Scientist: An arginine stands out on a strand of our target, Invasion associated locus B, meeting the minibinder with both backbone and side chain.

The target sequence is MPGAAMAQGVSKGMHGDWETRCDKPPGAQGEVCSMMQFVTAEDRDNVGLSVIVLKTADKKAKVMRVLAPLGVLLPSGLGLKIDQNEMGRAGFVRCLPDGCLAEVILDDELIKKLRDGKTATFVIFQTPEEGIGIPISLTGFGPGFDALP

The starting binder is DESDEYEPDNEKNVFKKLSPRKEMLLLSRRFMNYGRWLARKYGIDVSEFLEILEKRRELAKSGVSDEEFERRKKEMKPELIRIYREVERKLQ

In silico complex, binder last:
């Protein structure tokens, strides 16, 4: 399963639907933690997303890493809606053997919307106009995010 | 405009909401560049794909109302999907 295969470190438990995982790499001064969710599209069991949120070690950025299924149309990008609100599209970086990666910087405004929302729907495209929405629970996002080091 | 076909840049990757017309212009340019690359690389005919993308660019630049824009965008969607699937079939 893509979610389990990409998870590193040790689970530190859940905040709602978000699992916190931490690792202490050799030579690191402290733990590196992220929170994550893996979900599948309701009617497409082979279409799933891994969503990982972390704060960078230098504390300068908050990052969301989304691993989308192979076969997505890269020029269309990755869409995001939070409840009924469109957040727009972000670009993919590259495809890895287990999926195509978007690495997105989260500003404070978007973090507030994620904290206050109920559902984040990621939209992937397999044709220029045919999007597939994959909903992700935001239950526990706020407390989970605040607990990240 | 071929000067915008691909530029490596250091811009931060963020979720960005463009107006529907600006989004259509951006995506049509990206897919026209992709189609031209496919034709050059594999020798396939992408004329119909480029034509519908040009119609989408013309719609995005048009002076029609936002309501009419969305209506025409929706009308073009099935044809765009069909044409794109034909491009994919030529690559099998």
């Amino acid at each position: 399963m893509p979610g389990a295969a990409m998870a590193q470190g040790v689970s530190k438990g859940m905040h709602g639907d978000w699992e916190t995982r931490c690792d202490k790499p050799p030579g690191a001064q402290g733990e590196v933690c992220s929170m994550m969710q893996f979900v599948t599209a309701e009617d497409r069991d082979n279409v799933g997303l891994s969503v990982i949120v972390l704060k960078t070690a230098d504390k300068k950025a908050k990052v969301m890493r989304v691993l989308a299924p192979l076969g997505v149309l890269l020029p269309s990008g990755l869409g995001l809606k939070i409840d009924q609100n469109e957040m727009g599209r972000a670009g993919f970086v590259r495809c890895l053997p287990d999926g195509c990666l978007a690495e997105v910087i989260l500003d404070d405004e978007l973090i507030k919307k994620l904290r206050d929302g109920k559902t984040a729907t990621f939209v992937i495209f397999q044709t220029p106009e045919e999007g597939i929405g994959i909903p992700i629970s935001l239950t526990g996002f706020g407390p989970g995010f605040d607990a990240l080091p | 405009d071929e000067s915008d076909e691909y530029e490596p840049d250091n811009e931060k990757n963020v979720f960005k909401k463009l107006s529907p017309r600006k989004e259509m212009l951006l995506l049509s340019r990206r897919f026209m560049n992709y189609g031209r690359w496919l034709a050059r690389k594999y020798g396939i005919d992408v004329s119909e794909f480029l034509e519908i993308l040009e119609k989408r660019r013309e719609l995005a630049k048009s002076g029609v109302s936002d309501e009419e824009f969305e209506r025409r965008k929706k009308e073009m969607k099935p044809e765009l999907i069909r044409i794109y699937r034909e491009v994919e079939r030529k690559l099998q």

How do they fit together?

Colleague: The structures and binding changes here are all predictions, not measurements. That arginine, target Arg89, pairs its backbone with binder Lys16, while binder Phe15 nestles among hydrophobic residues nearby. The binder's helices cover two further target patches, around Pro75 and Pro128.

Scientist: Where does the binder mutant E23D stand relative to the starting design?

Colleague: Level with it in predicted binding, so Glu23 stays. At this first-helix position, the shorter aspartate still forms the salt bridge to target Arg89, though binder Phe15 loses contact with target Phe122.

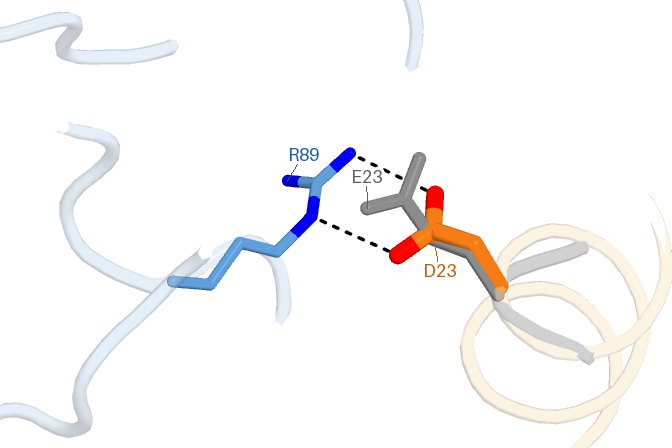
E23D beside target Arg89, with the old side chain gray, the new one orange and the target blue. Throughout, dashed lines are the polar contacts of just the one model drawn; the text counts only contacts that most of the models share.

Scientist: Does R85K reduce affinity?

Colleague: No, predicted affinity is about unchanged, and Arg85 stays. From the third helix, it rests against target Thr127 and forms a salt bridge with target Glu130. Lysine only grazes them, so keeping a positive charge nearby may be enough.

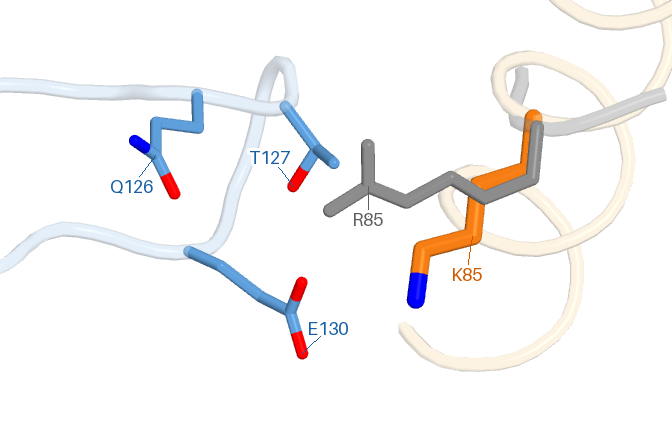
R85K with target Gln126, Thr127 and Glu130.

Scientist: Is F31H better, worse or the same for binding?

Colleague: Far better in the predictions, making it the best design so far. Phe31, in the first helix, lies against target Leu73, Pro75 and Pro128. Histidine keeps those contacts and adds a hydrogen bond to target Ser76, suggesting that a polar ring suits this spot. Elsewhere, binder Tyr34 settles against target Leu73 and Pro75, and binder Ile81 against target Glu130, while binder Arg30 loses its hydrogen bond to the Pro75 backbone.

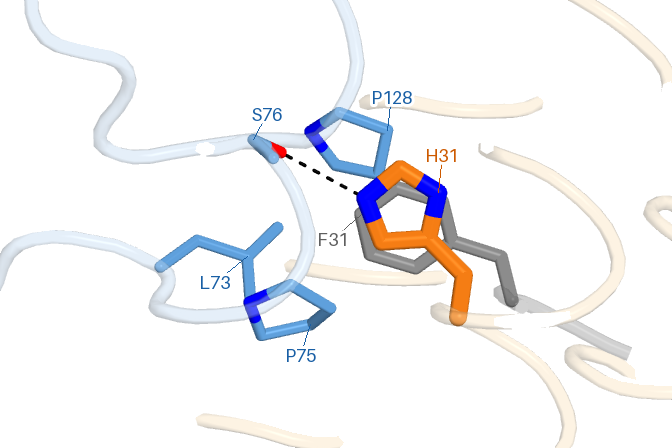
F31H with target Leu73, Pro75, Ser76 and Pro128.

Scientist: If R85M were the only difference from that design, would binding remain the same?

Colleague: No, it is predicted to fall sharply. Methionine is long but uncharged, so it loses the salt bridge to target Glu130, and it only brushes target Thr127. Since lysine is tolerated, the missing charge is the likely cause.

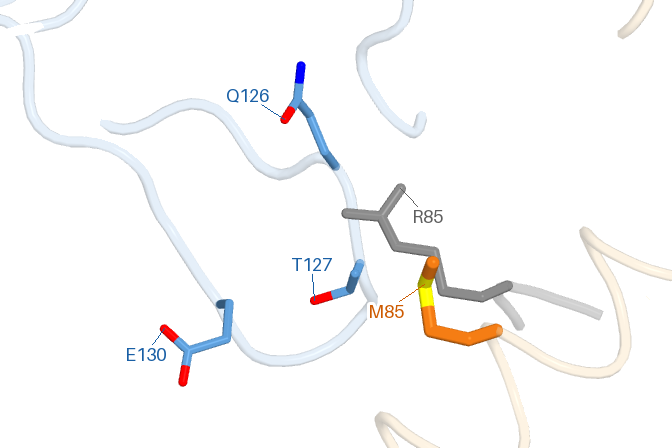
R85M with target Gln126, Thr127 and Glu130.

Scientist: Judge the L80F mutant: does binding drop?

Colleague: Yes, computed binding drops. Leucine and phenylalanine both lean on target Pro128 and Glu129 from the third helix, so the contacts don't explain the loss.

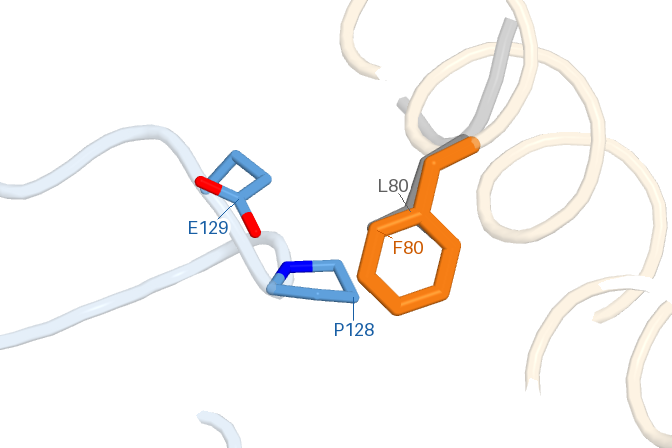
L80F with target Pro128 and Glu129.

Scientist: Does K73Y give better affinity than the best design so far?

Colleague: No, poorer predicted affinity. Lys73, in the third helix, hardly reaches target Glu129, whereas tyrosine lies against it and forms a hydrogen bond. Perhaps those gains don't repay removing a positive charge near an acidic loop.

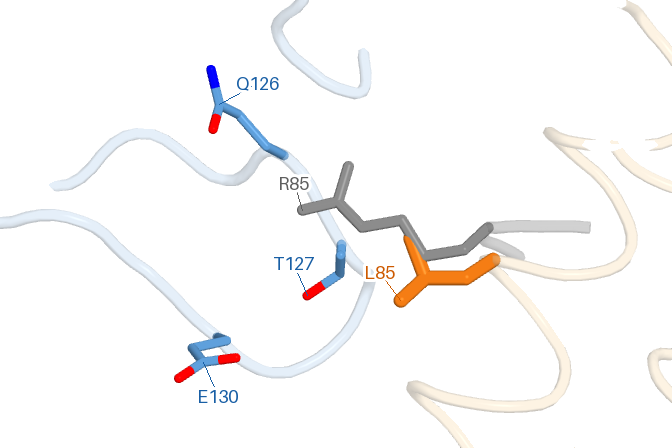
K73Y follows below, and this view shows R85L with target Gln126, Thr127 and Glu130.

Scientist: Let's take R85L in its proper place, just before K73Y. Where does it stand against the best design so far?

Colleague: Behind it in predicted binding. Like methionine, leucine gives up the salt bridge to target Glu130 and most of the contact with target Thr127. That again points to charge, though the contacts don't show why leucine costs less.

Scientist: And does K73Y then change which design goes forward?

Colleague: No, Lys73 stays, and F31H is the only mutation carried at this point.

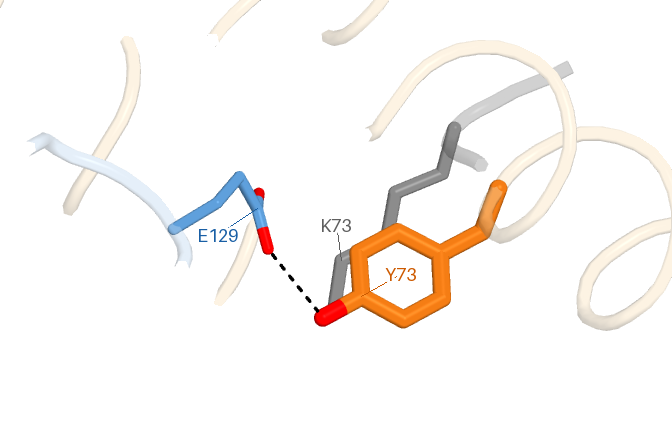
K73Y with target Glu129.

Scientist: Does Y84W reduce affinity?

Colleague: Yes, it reduces predicted affinity. Tyr84, in the third helix, sits against target Leu73, Thr127 and Pro128. Tryptophan keeps these neighbours and adds a hydrogen bond to the backbone of target Gln126. The larger ring may fit less comfortably, but the contacts reveal no cause.

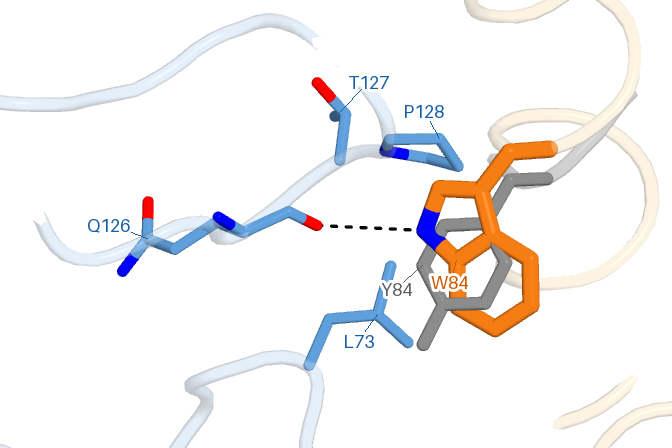
Y84W with target Leu73, Gln126, Thr127 and Pro128.

Scientist: Is V14D better, worse or the same?

Colleague: About the same in modelled binding, so Val14 stays. Either side chain in this binder loop only skims target Arg89, Ala90, Val104 and Ile105. Binder Leu27 gains contact with Arg89, but binder Lys16 and Glu23 lose their bonds to it, and binder Lys17 leaves target Glu86. Why those losses cost so little is unclear.

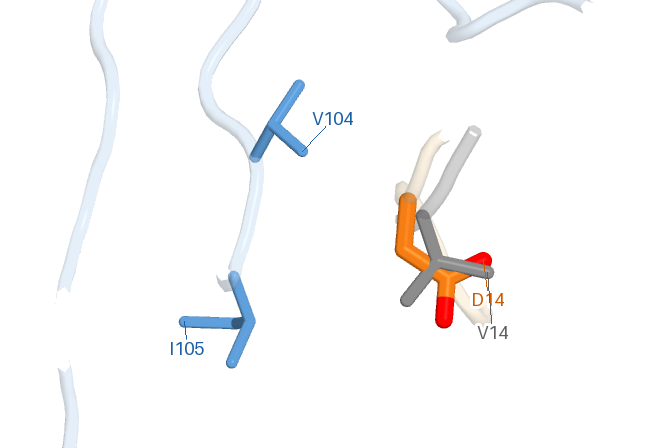
V14D with target Val104 and Ile105.

Scientist: With H31I as the only change, would binding remain the same?

Colleague: No, it is expected to decrease. Isoleucine retains target Pro128 but loses Leu73, Pro75 and the hydrogen bond to Ser76. Binder Arg85 also lets go of target Thr127 and Glu130. A branched, nonpolar side chain seems unable to span this patch as histidine does.

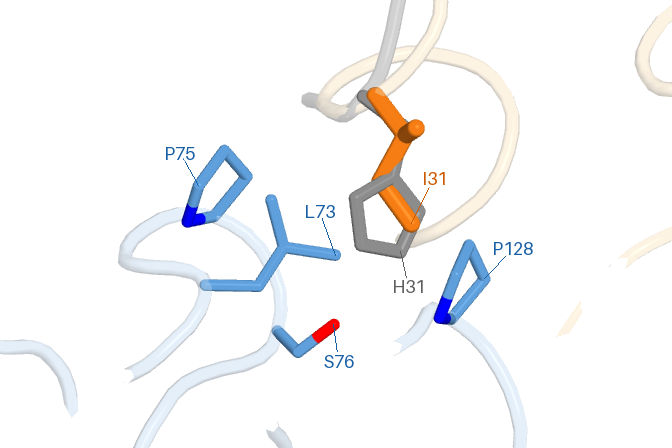
H31I with target Leu73, Pro75, Ser76 and Pro128.

Scientist: Judge R30F: does binding drop?

Colleague: No, predicted binding holds steady, and the mutation isn't kept. Arginine and phenylalanine both touch target Pro75 from the first helix, which suggests the charge here contributes little.

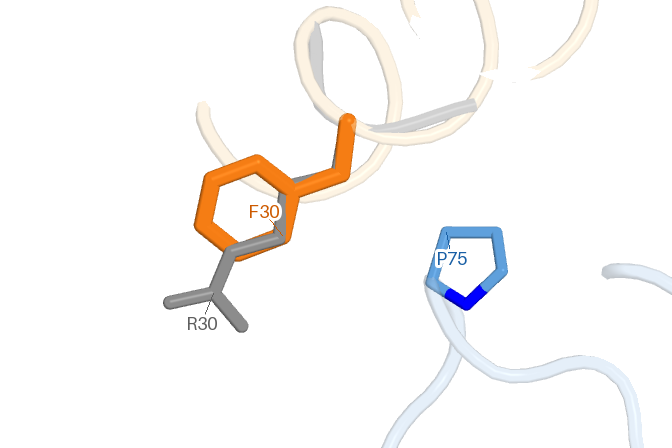
R30F with target Pro75.

Scientist: Does E23S give better affinity?

Colleague: No, far poorer computed affinity. The salt bridge to target Arg89 disappears, and serine finds no lasting contact. As aspartate keeps both the bridge and the predicted binding, this position appears to need an acid.

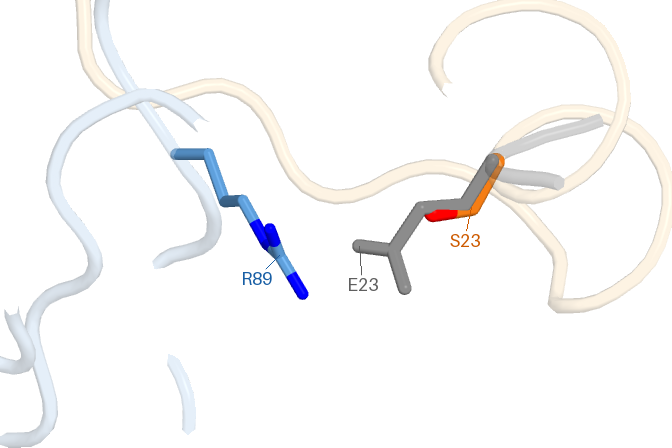
E23S with target Arg89.

Scientist: Where does V14S stand relative to the best design so far?

Colleague: Far behind in predicted binding. Serine makes the same glancing contacts as valine, including target Val104 and Ile105, which leaves the result unexplained. Polarity alone cannot be blamed, because aspartate is tolerated.

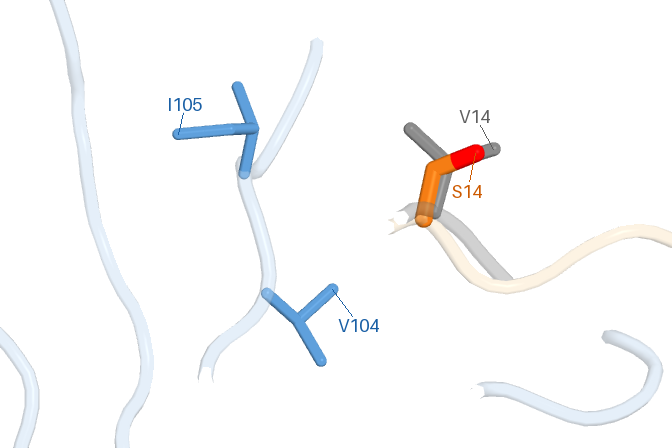
V14S with target Val104 and Ile105.

Scientist: Does Y34I reduce affinity?

Colleague: Yes, the predicted reduction is large. Tyr34, in the first helix, covers target Leu73 and Pro75, while isoleucine reaches only Pro75. Binder His31 also loses target Pro128, and binder Ile81 loses target Glu129. The ring probably both covers this nonpolar patch and helps seat its neighbours.

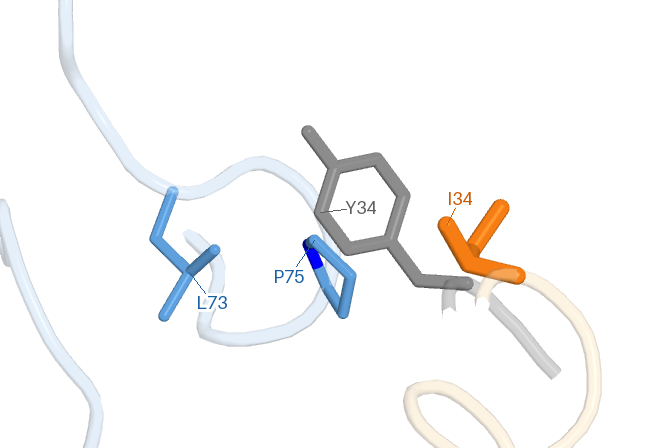
Y34I with target Leu73 and Pro75.

Scientist: Is R30N better, worse or the same?

Colleague: Better in predicted binding, so it is kept. Asparagine stays against target Pro75 and restores the hydrogen bond to its backbone that disappears with F31H. Binder Leu27 also gains contact with target Arg89. Since phenylalanine brings no gain, the short amide's hydrogen bond is a plausible reason.

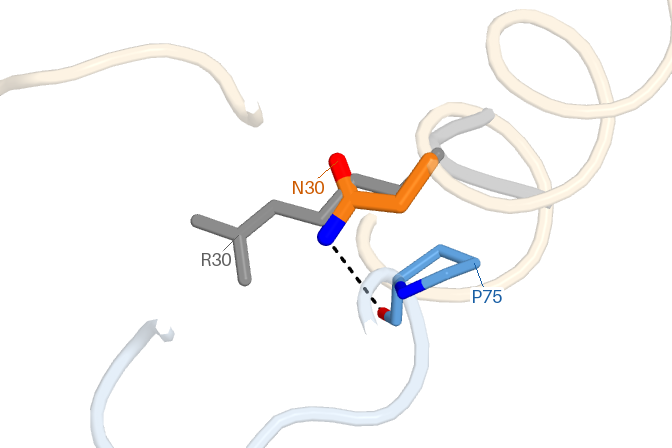
R30N with target Pro75.

Scientist: Which design is best overall?

Colleague: The one carrying F31H and R30N. It is predicted to bind far better than the start, with a confidently modelled interface.

Its sequence is DESDEYEPDNEKNVFKKLSPRKEMLLLSRNHMNYGRWLARKYGIDVSEFLEILEKRRELAKSGVSDEEFERRKKEMKPELIRIYREVERKLQ

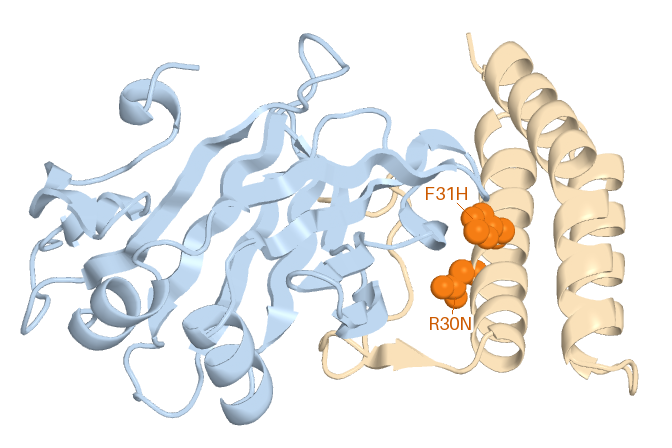
The whole final complex, with the target pale blue, the binder pale orange and the side chains from R30N and F31H as orange spheres.

Scientist: So what does this target want from a binder?

Colleague: Along the target's strands, the predictions favor an acid at binder position 23, facing target Arg89. Binder Asn13 and Lys16 supply backbone pairing and Phe15 a hydrophobic anchor, though no mutant tests them.

Around target Leu73, Pro75 and Ser76, they favor a short amide at binder position 30, a hydrogen-bonding ring at 31 and tyrosine at 34. Near target Thr127 through Glu130, they favor positive charge at binder position 85, with Lys73, Leu80 and Tyr84 retained.

They disfavor neutral replacements at 23 or 85, isoleucine at 31 or 34, serine at 14, and bulkier aromatics at 73, 80 or 84, even when these add a hydrogen bond.